# Tuning a minibinder against a Fido domain

The starting design was a 70-residue helical minibinder, lying with its second helix across a Fido domain-containing protein from Hypocreales fungi. All structures and binding outcomes here were estimated by computation, and none was measured.

Target: MSASVFRFLTTKQVKRLYDAHIARVQPTQPTYLESATYSPQQHKRYGEQDLFRLAGVLAQKIILNHAYQDGNKRISLLAADIFLKINGYQLQSELFYSRRPRPAATERPRRCCNDPVGR

Starting binder: DRERVLRKIRELREEIRSLKKSAESEEEKERVKRFRRYLTFISAISNVLDVEDIERMLQQLINAIERYLQ

Predicted complex (target, then binder):
């Protein structure tokens, strides 16, 4: 497969994420949401190959374009996370490696690790 | 303060480059790639989130690097 093939979220998918996780309202600026949602594809077209930078572009543009009256930070981070997931990565699992359960061979019942879990 | 955040991002970028040079096993190399990926994301959004949010994300990365070095 070509190294440049990524899956991108559609505006409809972002609106569904907002409705499911934040509130059942429409964006107050729907064309600004469309512009933000398309921006990672445009950056890829102009040479950006780093999936995590593209995820950052998506989150950045959702916040800057302010397409909803409220919840723009929350939807920006959720959309970036889902964008990474449909491409085979997870934003927060990139950090929380030490939370892996120990092998059963060590094993007595114990509380799982007490390190912080992030998103 | 935005300047403090940007300075910390630069410092972590340099630390991660150093870790890349020191990584020997494939597992170590993969963990260092994960640190770089997260920092790339933080850097891309560093100008649109509150300093406190960015600092919290940077602290999560710092903690993960410290666990790697133990």

On that helix, the binder's Phe41 sat among the target's Ala55, Gly56, Ala59, Leu77, Ala80 and Leu91. In the following loop, the binder's Val48 and Leu49 covered the target's Ile63, with Val48 also reaching Leu64. Salt bridges tied the binder to the target's Asp50, Lys73 and Glu94.

Each trial altered the incumbent, the best design up to that point. Substituted residues always belong to the binder.

## 1. Positions 40 and 50

With asparagine in place of Thr40 and proline in place of Asp50, the predicted interface became neither stronger nor weaker. Thr40 had rested against the target's Phe52 and Arg53, whereas the asparagine hydrogen-bonded to the target's Asp50 and Arg53. Proline gave up a salt bridge to the target's Lys73, so gain and loss may have cancelled. The starting design stayed.

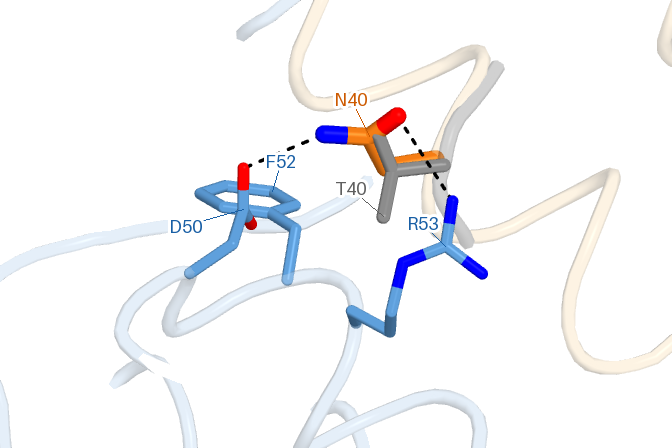
Asparagine in place of Thr40 near the target's Asp50, Phe52 and Arg53, with the old side chain gray, the new one orange and target residues blue. The close-ups each come from a single predicted structure, whose polar contacts are dashed; the discussion ignores those that don't recur across predictions.

## 2. Position 61

Tyrosine in place of Leu61 yielded a binder expected to grip less firmly than the incumbent, and was dropped. Leucine had leaned from the third helix onto the target's Leu95. The variant could not be placed reliably, so crowding by the larger ring is only a guess.

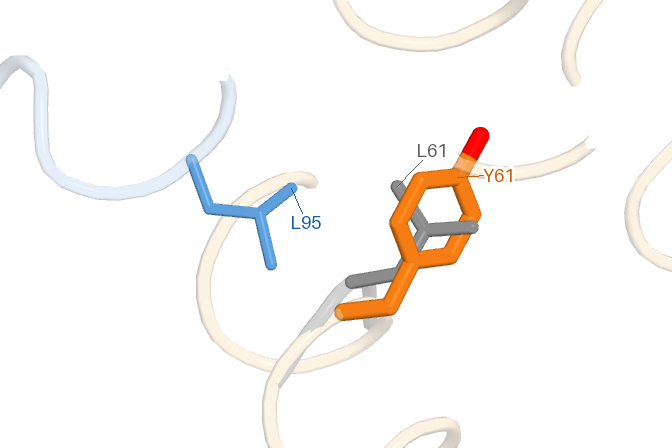
Tyrosine in place of Leu61, overlaid on the earlier pose beside the target's Leu95.

## 3. Position 60

Lysine in place of Gln60 seemed to help predicted binding, and became part of the incumbent. Glutamine had grazed the target's Leu95, and lysine only brushed its Pro116 and Val117. Meanwhile the binder's Asp50 lost its salt bridge to the target's Lys73. These contacts did not explain the gain.

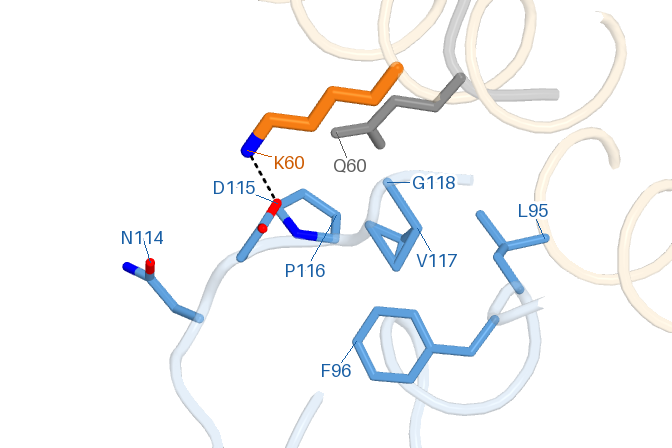
Lysine in place of Gln60, with the target's Leu95, Phe96, Pro116 and Val117.

## 4. Position 44

Applied to the incumbent, valine in place of Ala44 favored binding in the model and was kept. Alanine had packed against the target's Gly56. As the binder shifted, valine reached the target's Arg53 and Val57 too, with a backbone hydrogen bond to its Gln60. Glycine leaves a shallow hollow on a helix, which valine probably filled better.

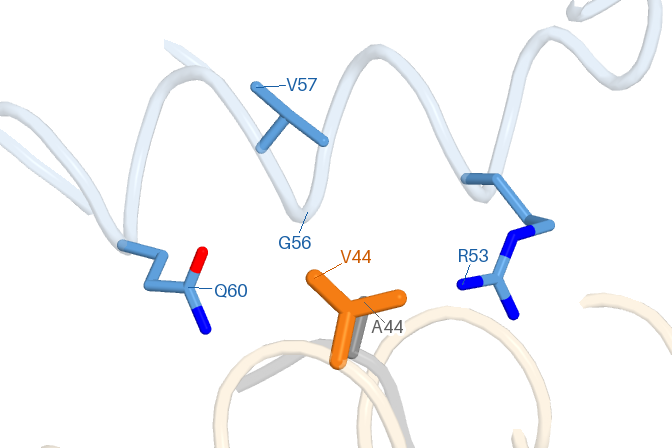
Valine in place of Ala44, facing the target's Arg53, Gly56, Val57 and Gln60.

## 5. Position 60

When introduced into this binder, leucine in place of Lys60 severely impaired predicted binding and was discarded. Lysine had no lasting partner, while leucine settled on the target's Leu95 and the pose moved. The new hydrophobic contact may have drawn the binder into a poorer arrangement.

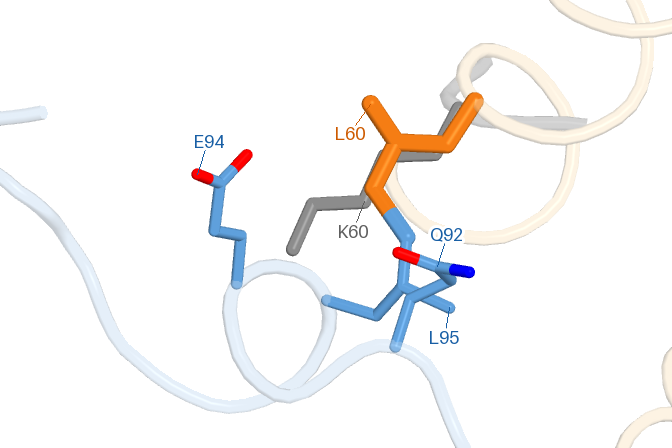
Leucine in place of Lys60, near the target's Gln92, Glu94 and Leu95.

## 6. Position 37

With tryptophan in place of Arg37, the modelled interface became far weaker, and arginine stayed. Both side chains, on the second helix, lay against the target's Phe52 and Tyr89, but the binder moved. Perhaps the rigid ring could not fit there without displacing it.

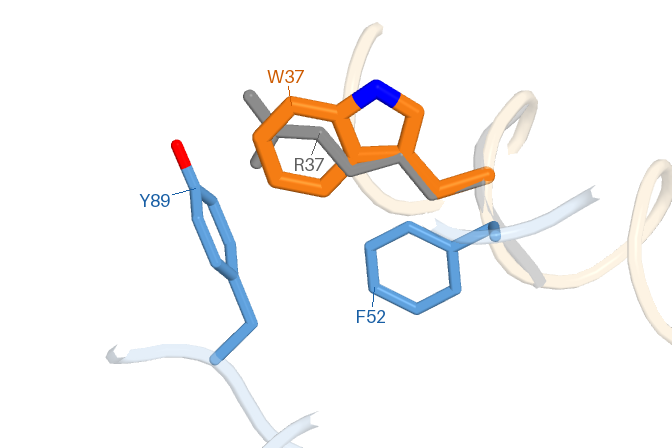
Tryptophan in place of Arg37 by the target's Phe52 and Tyr89, with the old binder overlaid on the new pose.

## 7. Position 41

Glutamate in place of Phe41 yielded a binder predicted to hold far less firmly, and was rejected. Phenylalanine had filled the nonpolar pocket around the target's Ala55, Leu77 and Leu91, and the variant had no dependable pose. Losing the ring and burying an unpaired charge would both be costly there.

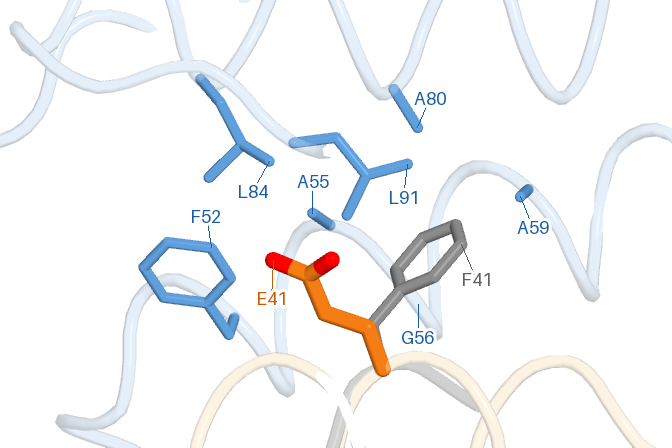
Glutamate in place of Phe41, overlaid on the earlier pose among the target's Ala55, Gly56, Ala59, Ala80 and Leu91.

## 8. Position 41

Tryptophan in place of Phe41 seemed to hurt computed binding badly, so phenylalanine remained. The larger ring still met the target's Ala55, Leu77, Ala80 and Leu91, but lost Gly56 and Ala59 as the binder shifted. New contacts elsewhere, with the target's Glu94 and Leu95, did not compensate. The pocket apparently selected for shape as well as hydrophobicity.

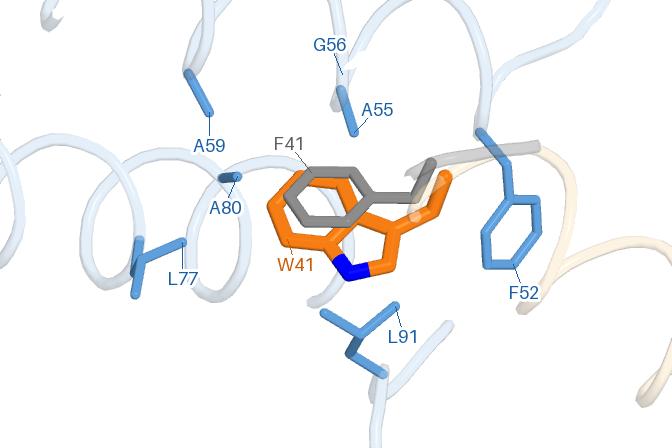
Tryptophan in place of Phe41, with the target's Ala55, Gly56, Ala59, Leu77, Ala80 and Leu91.

## 9. Positions 37 and 38

Applied together, threonine in place of Arg37 and methionine in place of Tyr38 strongly disfavored predicted binding, and neither was kept. Position 37 held on to the target's Phe52 but lost Tyr89, while position 38 moved from the target's Leu91 to Leu95 and Phe96. The pose changed, and either substitution could have been responsible.

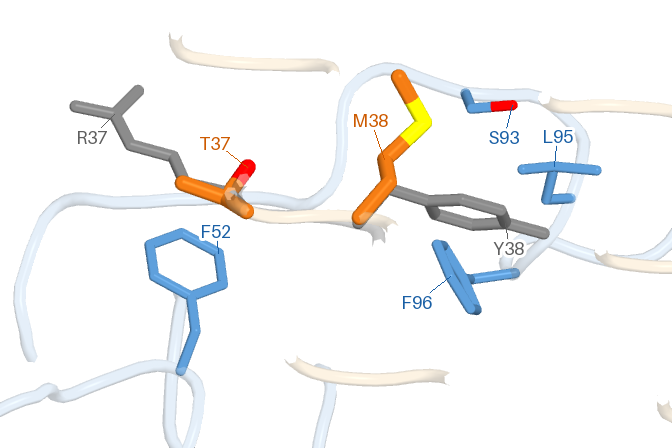
Threonine in place of Arg37 and methionine in place of Tyr38 near the target's Phe52, Leu95 and Phe96, with the old binder overlaid on the new pose.

## 10. Position 44

Introducing glutamine in place of Val44 impaired modelled binding, so valine stayed. Glutamine kept valine's contacts and added side-chain hydrogen bonds to the target's Arg53 and Gln60, but the binder shifted. Those bonds may not have repaid the cost of confining a long polar side chain.

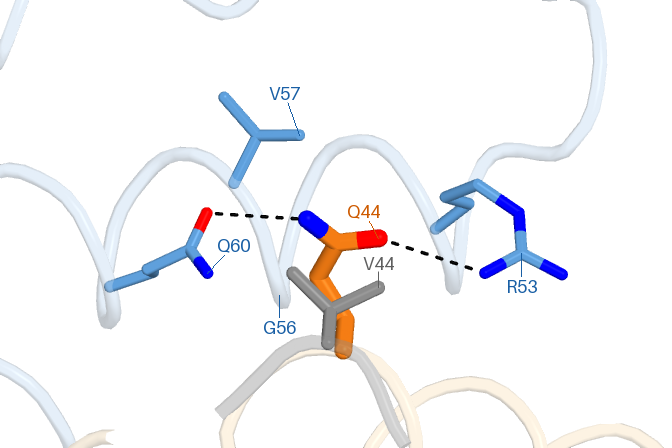
Glutamine in place of Val44, against the target's Arg53, Gly56, Val57 and Gln60.

## 11. Position 44

With isoleucine in place of Val44, the predicted interface became much weaker, and the incumbent stood. Isoleucine still met the target's Arg53 and Gly56, but packed on Gln60 instead of Val57. So large a penalty for one extra carbon suggested a tight limit on size.

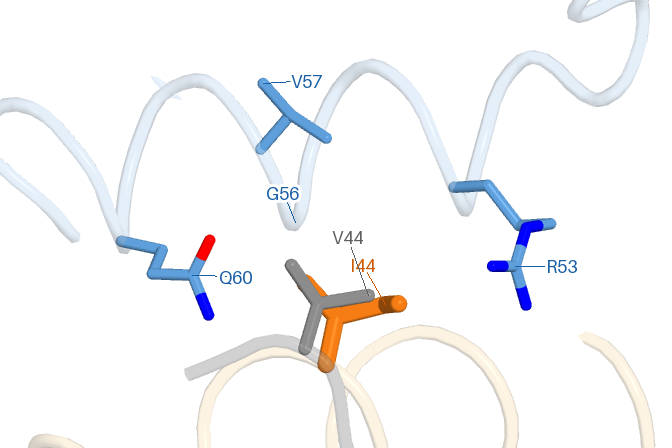
Isoleucine in place of Val44, beside the target's Arg53, Gly56, Val57 and Gln60.

## 12. Positions 38 and 40

Alanine in place of Tyr38 and asparagine in place of Thr40 yielded a binder expected to grip more firmly, and both were carried forward. Tyrosine's packing on the target's Leu91 gave way to a faint touch on Leu95. Asparagine again left the target's Phe52 and hydrogen-bonded to its Asp50 and Arg53, which suits an amide able to both donate and accept. The pose shifted, bringing the binder's Arg13 near the like-charged Arg53 of the target. Neither substitution was tested alone, so the credit belonged to the pair.

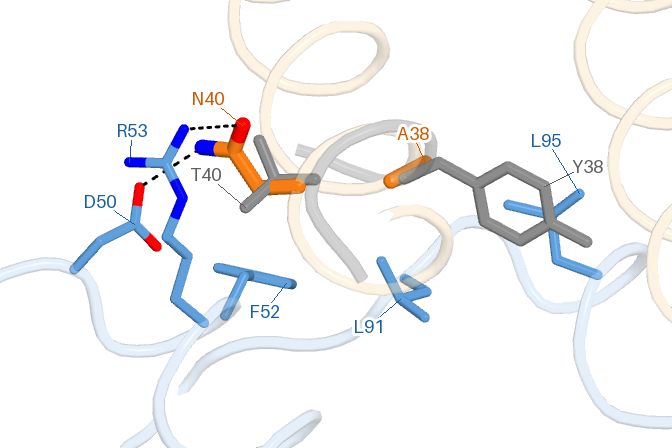
Alanine in place of Tyr38 and asparagine in place of Thr40, with the target's Asp50, Phe52, Arg53, Leu91 and Leu95.

## 13. Positions 44 and 60

Glycine in place of Val44, with tyrosine in place of Lys60, seemed to hurt predicted binding greatly, and both were dropped. Valine had covered the patch around the target's Gly56, and lysine had skimmed its Leu95. No trustworthy pose emerged. Glycine would remove that packing and could loosen the helix, though tyrosine may also have contributed.

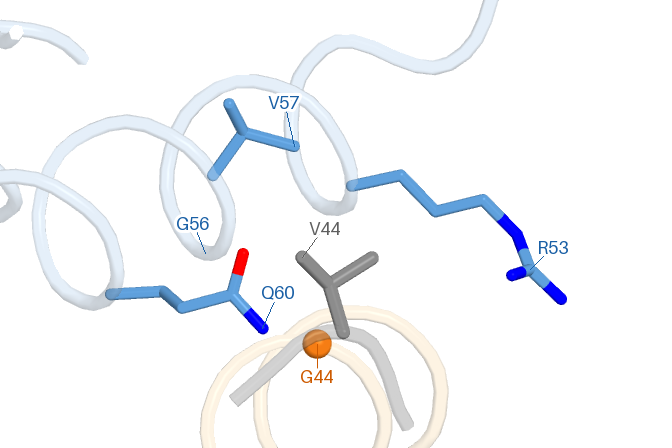
Glycine in place of Val44, with the target's Arg53, Gly56, Val57 and Gln60.

## 14. Position 56

Applied to the incumbent, glutamate in place of Arg56 disfavored binding in the model and was set aside. Neither side chain made a persistent contact with the target from this spot on the third helix, so the contacts left the loss unexplained.

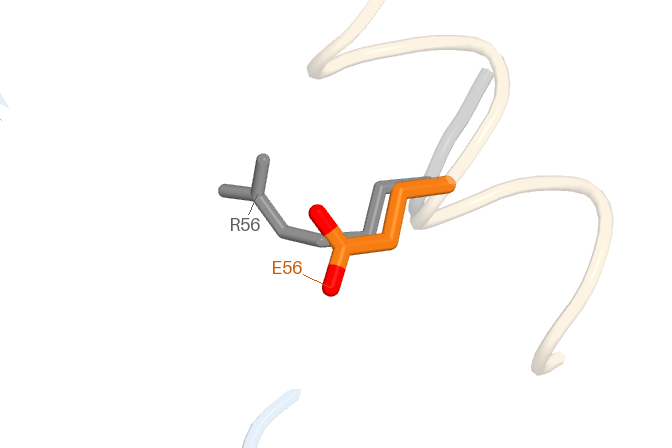
Glutamate in place of Arg56, with no target residue close enough to be drawn.

## 15. Positions 37 and 40

Introduced together, methionine in place of Arg37 and arginine in place of Asn40 sharply impaired computed binding and were rejected. Methionine kept the target's Phe52 but lost Tyr89. The new arginine gave up the hydrogen bonds to the target's Asp50 and Arg53, and set a positive charge beside the latter. Repulsion was a plausible cause, although it was not isolated.

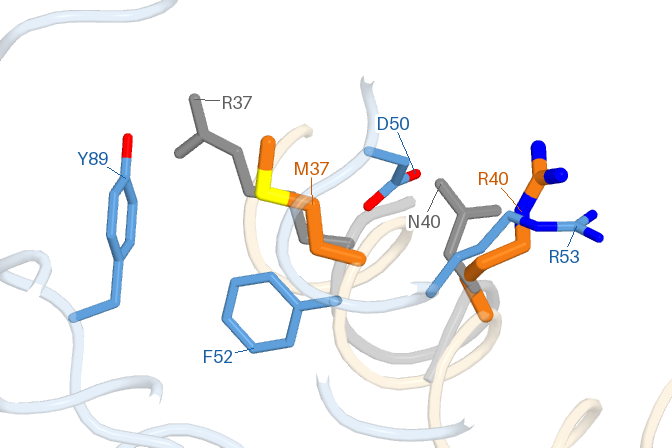
Methionine in place of Arg37 and arginine in place of Asn40, near the target's Asp50, Phe52, Arg53 and Tyr89.

## 16. Positions 35 and 41

With valine in place of Phe35 and histidine in place of Phe41, the predicted interface became far weaker, and the incumbent was retained. Phe35 had no regular target contact, whereas Phe41 occupied the nonpolar pocket. The variant's placement was uncertain. A smaller, polar ring would probably suit that pocket poorly, but losing Phe35 might also have disturbed the binder's fold.

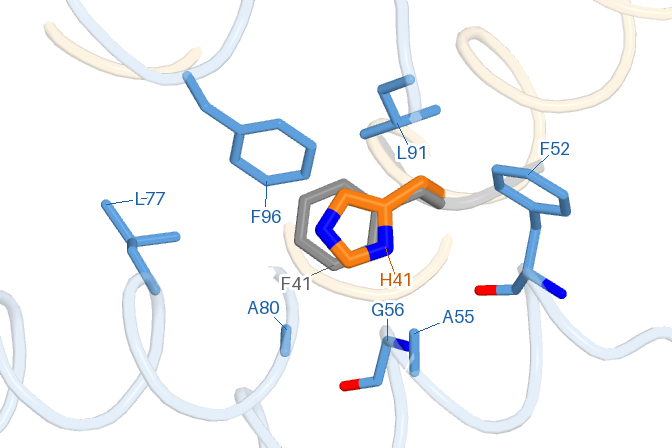
Histidine in place of Phe41, overlaid on the earlier pose among the target's Ala55, Gly56, Leu77, Ala80 and Leu91.

## 17. Positions 37 and 42

Asparagine in place of Arg37 and valine in place of Ile42 yielded a binder predicted to grip more firmly, and both were adopted. Asparagine kept the target's Phe52 and lost Tyr89, just as threonine and methionine had. Position 42 had no stable target contact before or after. The pose shifted, but the contacts did not reveal which substitution helped, or why.

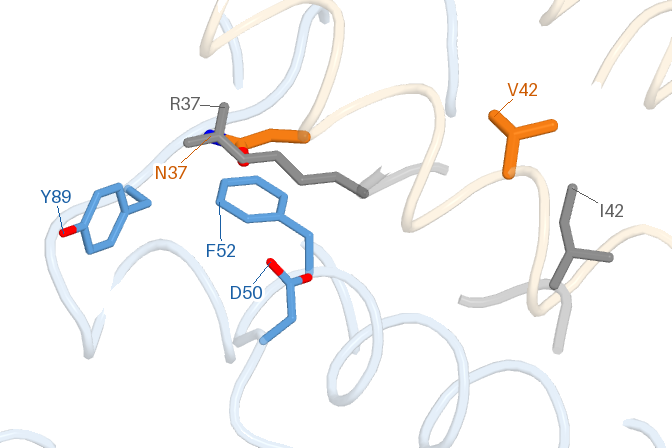
Asparagine in place of Arg37 and valine in place of Ile42, with the target's Asp50, Phe52 and Tyr89.

## The resulting design

The best design overall came from trial 17 and carried Asn37, Ala38, Asn40, Val42, Val44 and Lys60. Its interface was modelled with confidence, and its predicted binding was far better than at the start.

Final binder: DRERVLRKIRELREEIRSLKKSAESEEEKERVKRFRNALNFVSVISNVLDVEDIERMLQKLINAIERYLQ

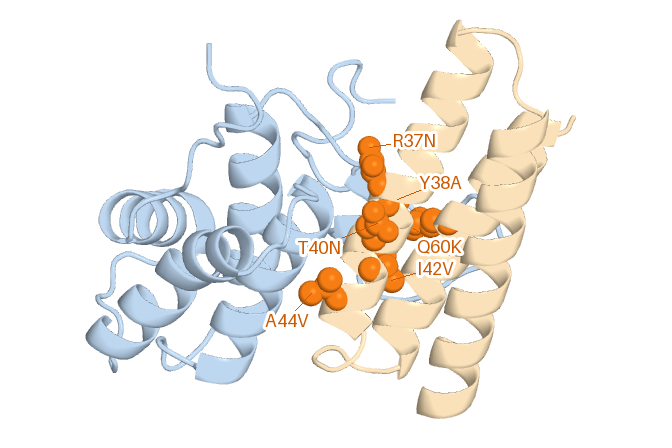
The whole final complex, with the target pale blue, the binder pale orange and side chains that differ from the start as orange spheres.

## What this target wants

The predictions favored phenylalanine at binder position 41, in the pocket lined by the target's Ala55, Gly56, Ala59, Leu77, Ala80, Leu91 and Phe96. At position 44 they favored a compact hydrophobic side chain over the target's Gly56, with valine beating alanine, glutamine and isoleucine.

Beside this core, the favored design had asparagine at position 40, bonding to the target's Asp50 and Arg53, and asparagine at 37 against its Phe52. Both arrived in paired substitutions, as did Ala38 and Val42, so their individual worth is uncertain. On the third helix, the predictions preferred Arg56, Lys60 and Leu61 to the alternatives tried, with Lys60 finally resting on the target's Glu94.

Other contacts went untested but were present at both start and finish. The binder's Ile45, Val48 and Leu49 provided nonpolar packing from the target's Gly56 to its Ile63 and Leu64. The binder's Asn47 hydrogen-bonded to the target's Gln60, and its Asp53 paired with the target's Lys73.

The predictions argued against charge or extra bulk at position 41, anything longer than valine at 44, tryptophan at 37, leucine at 60 and, more tentatively, a positive charge at 40. Added contacts often accompanied weaker predicted binding, so a close fit at positions 41 and 44 appeared to matter more than reaching new surface.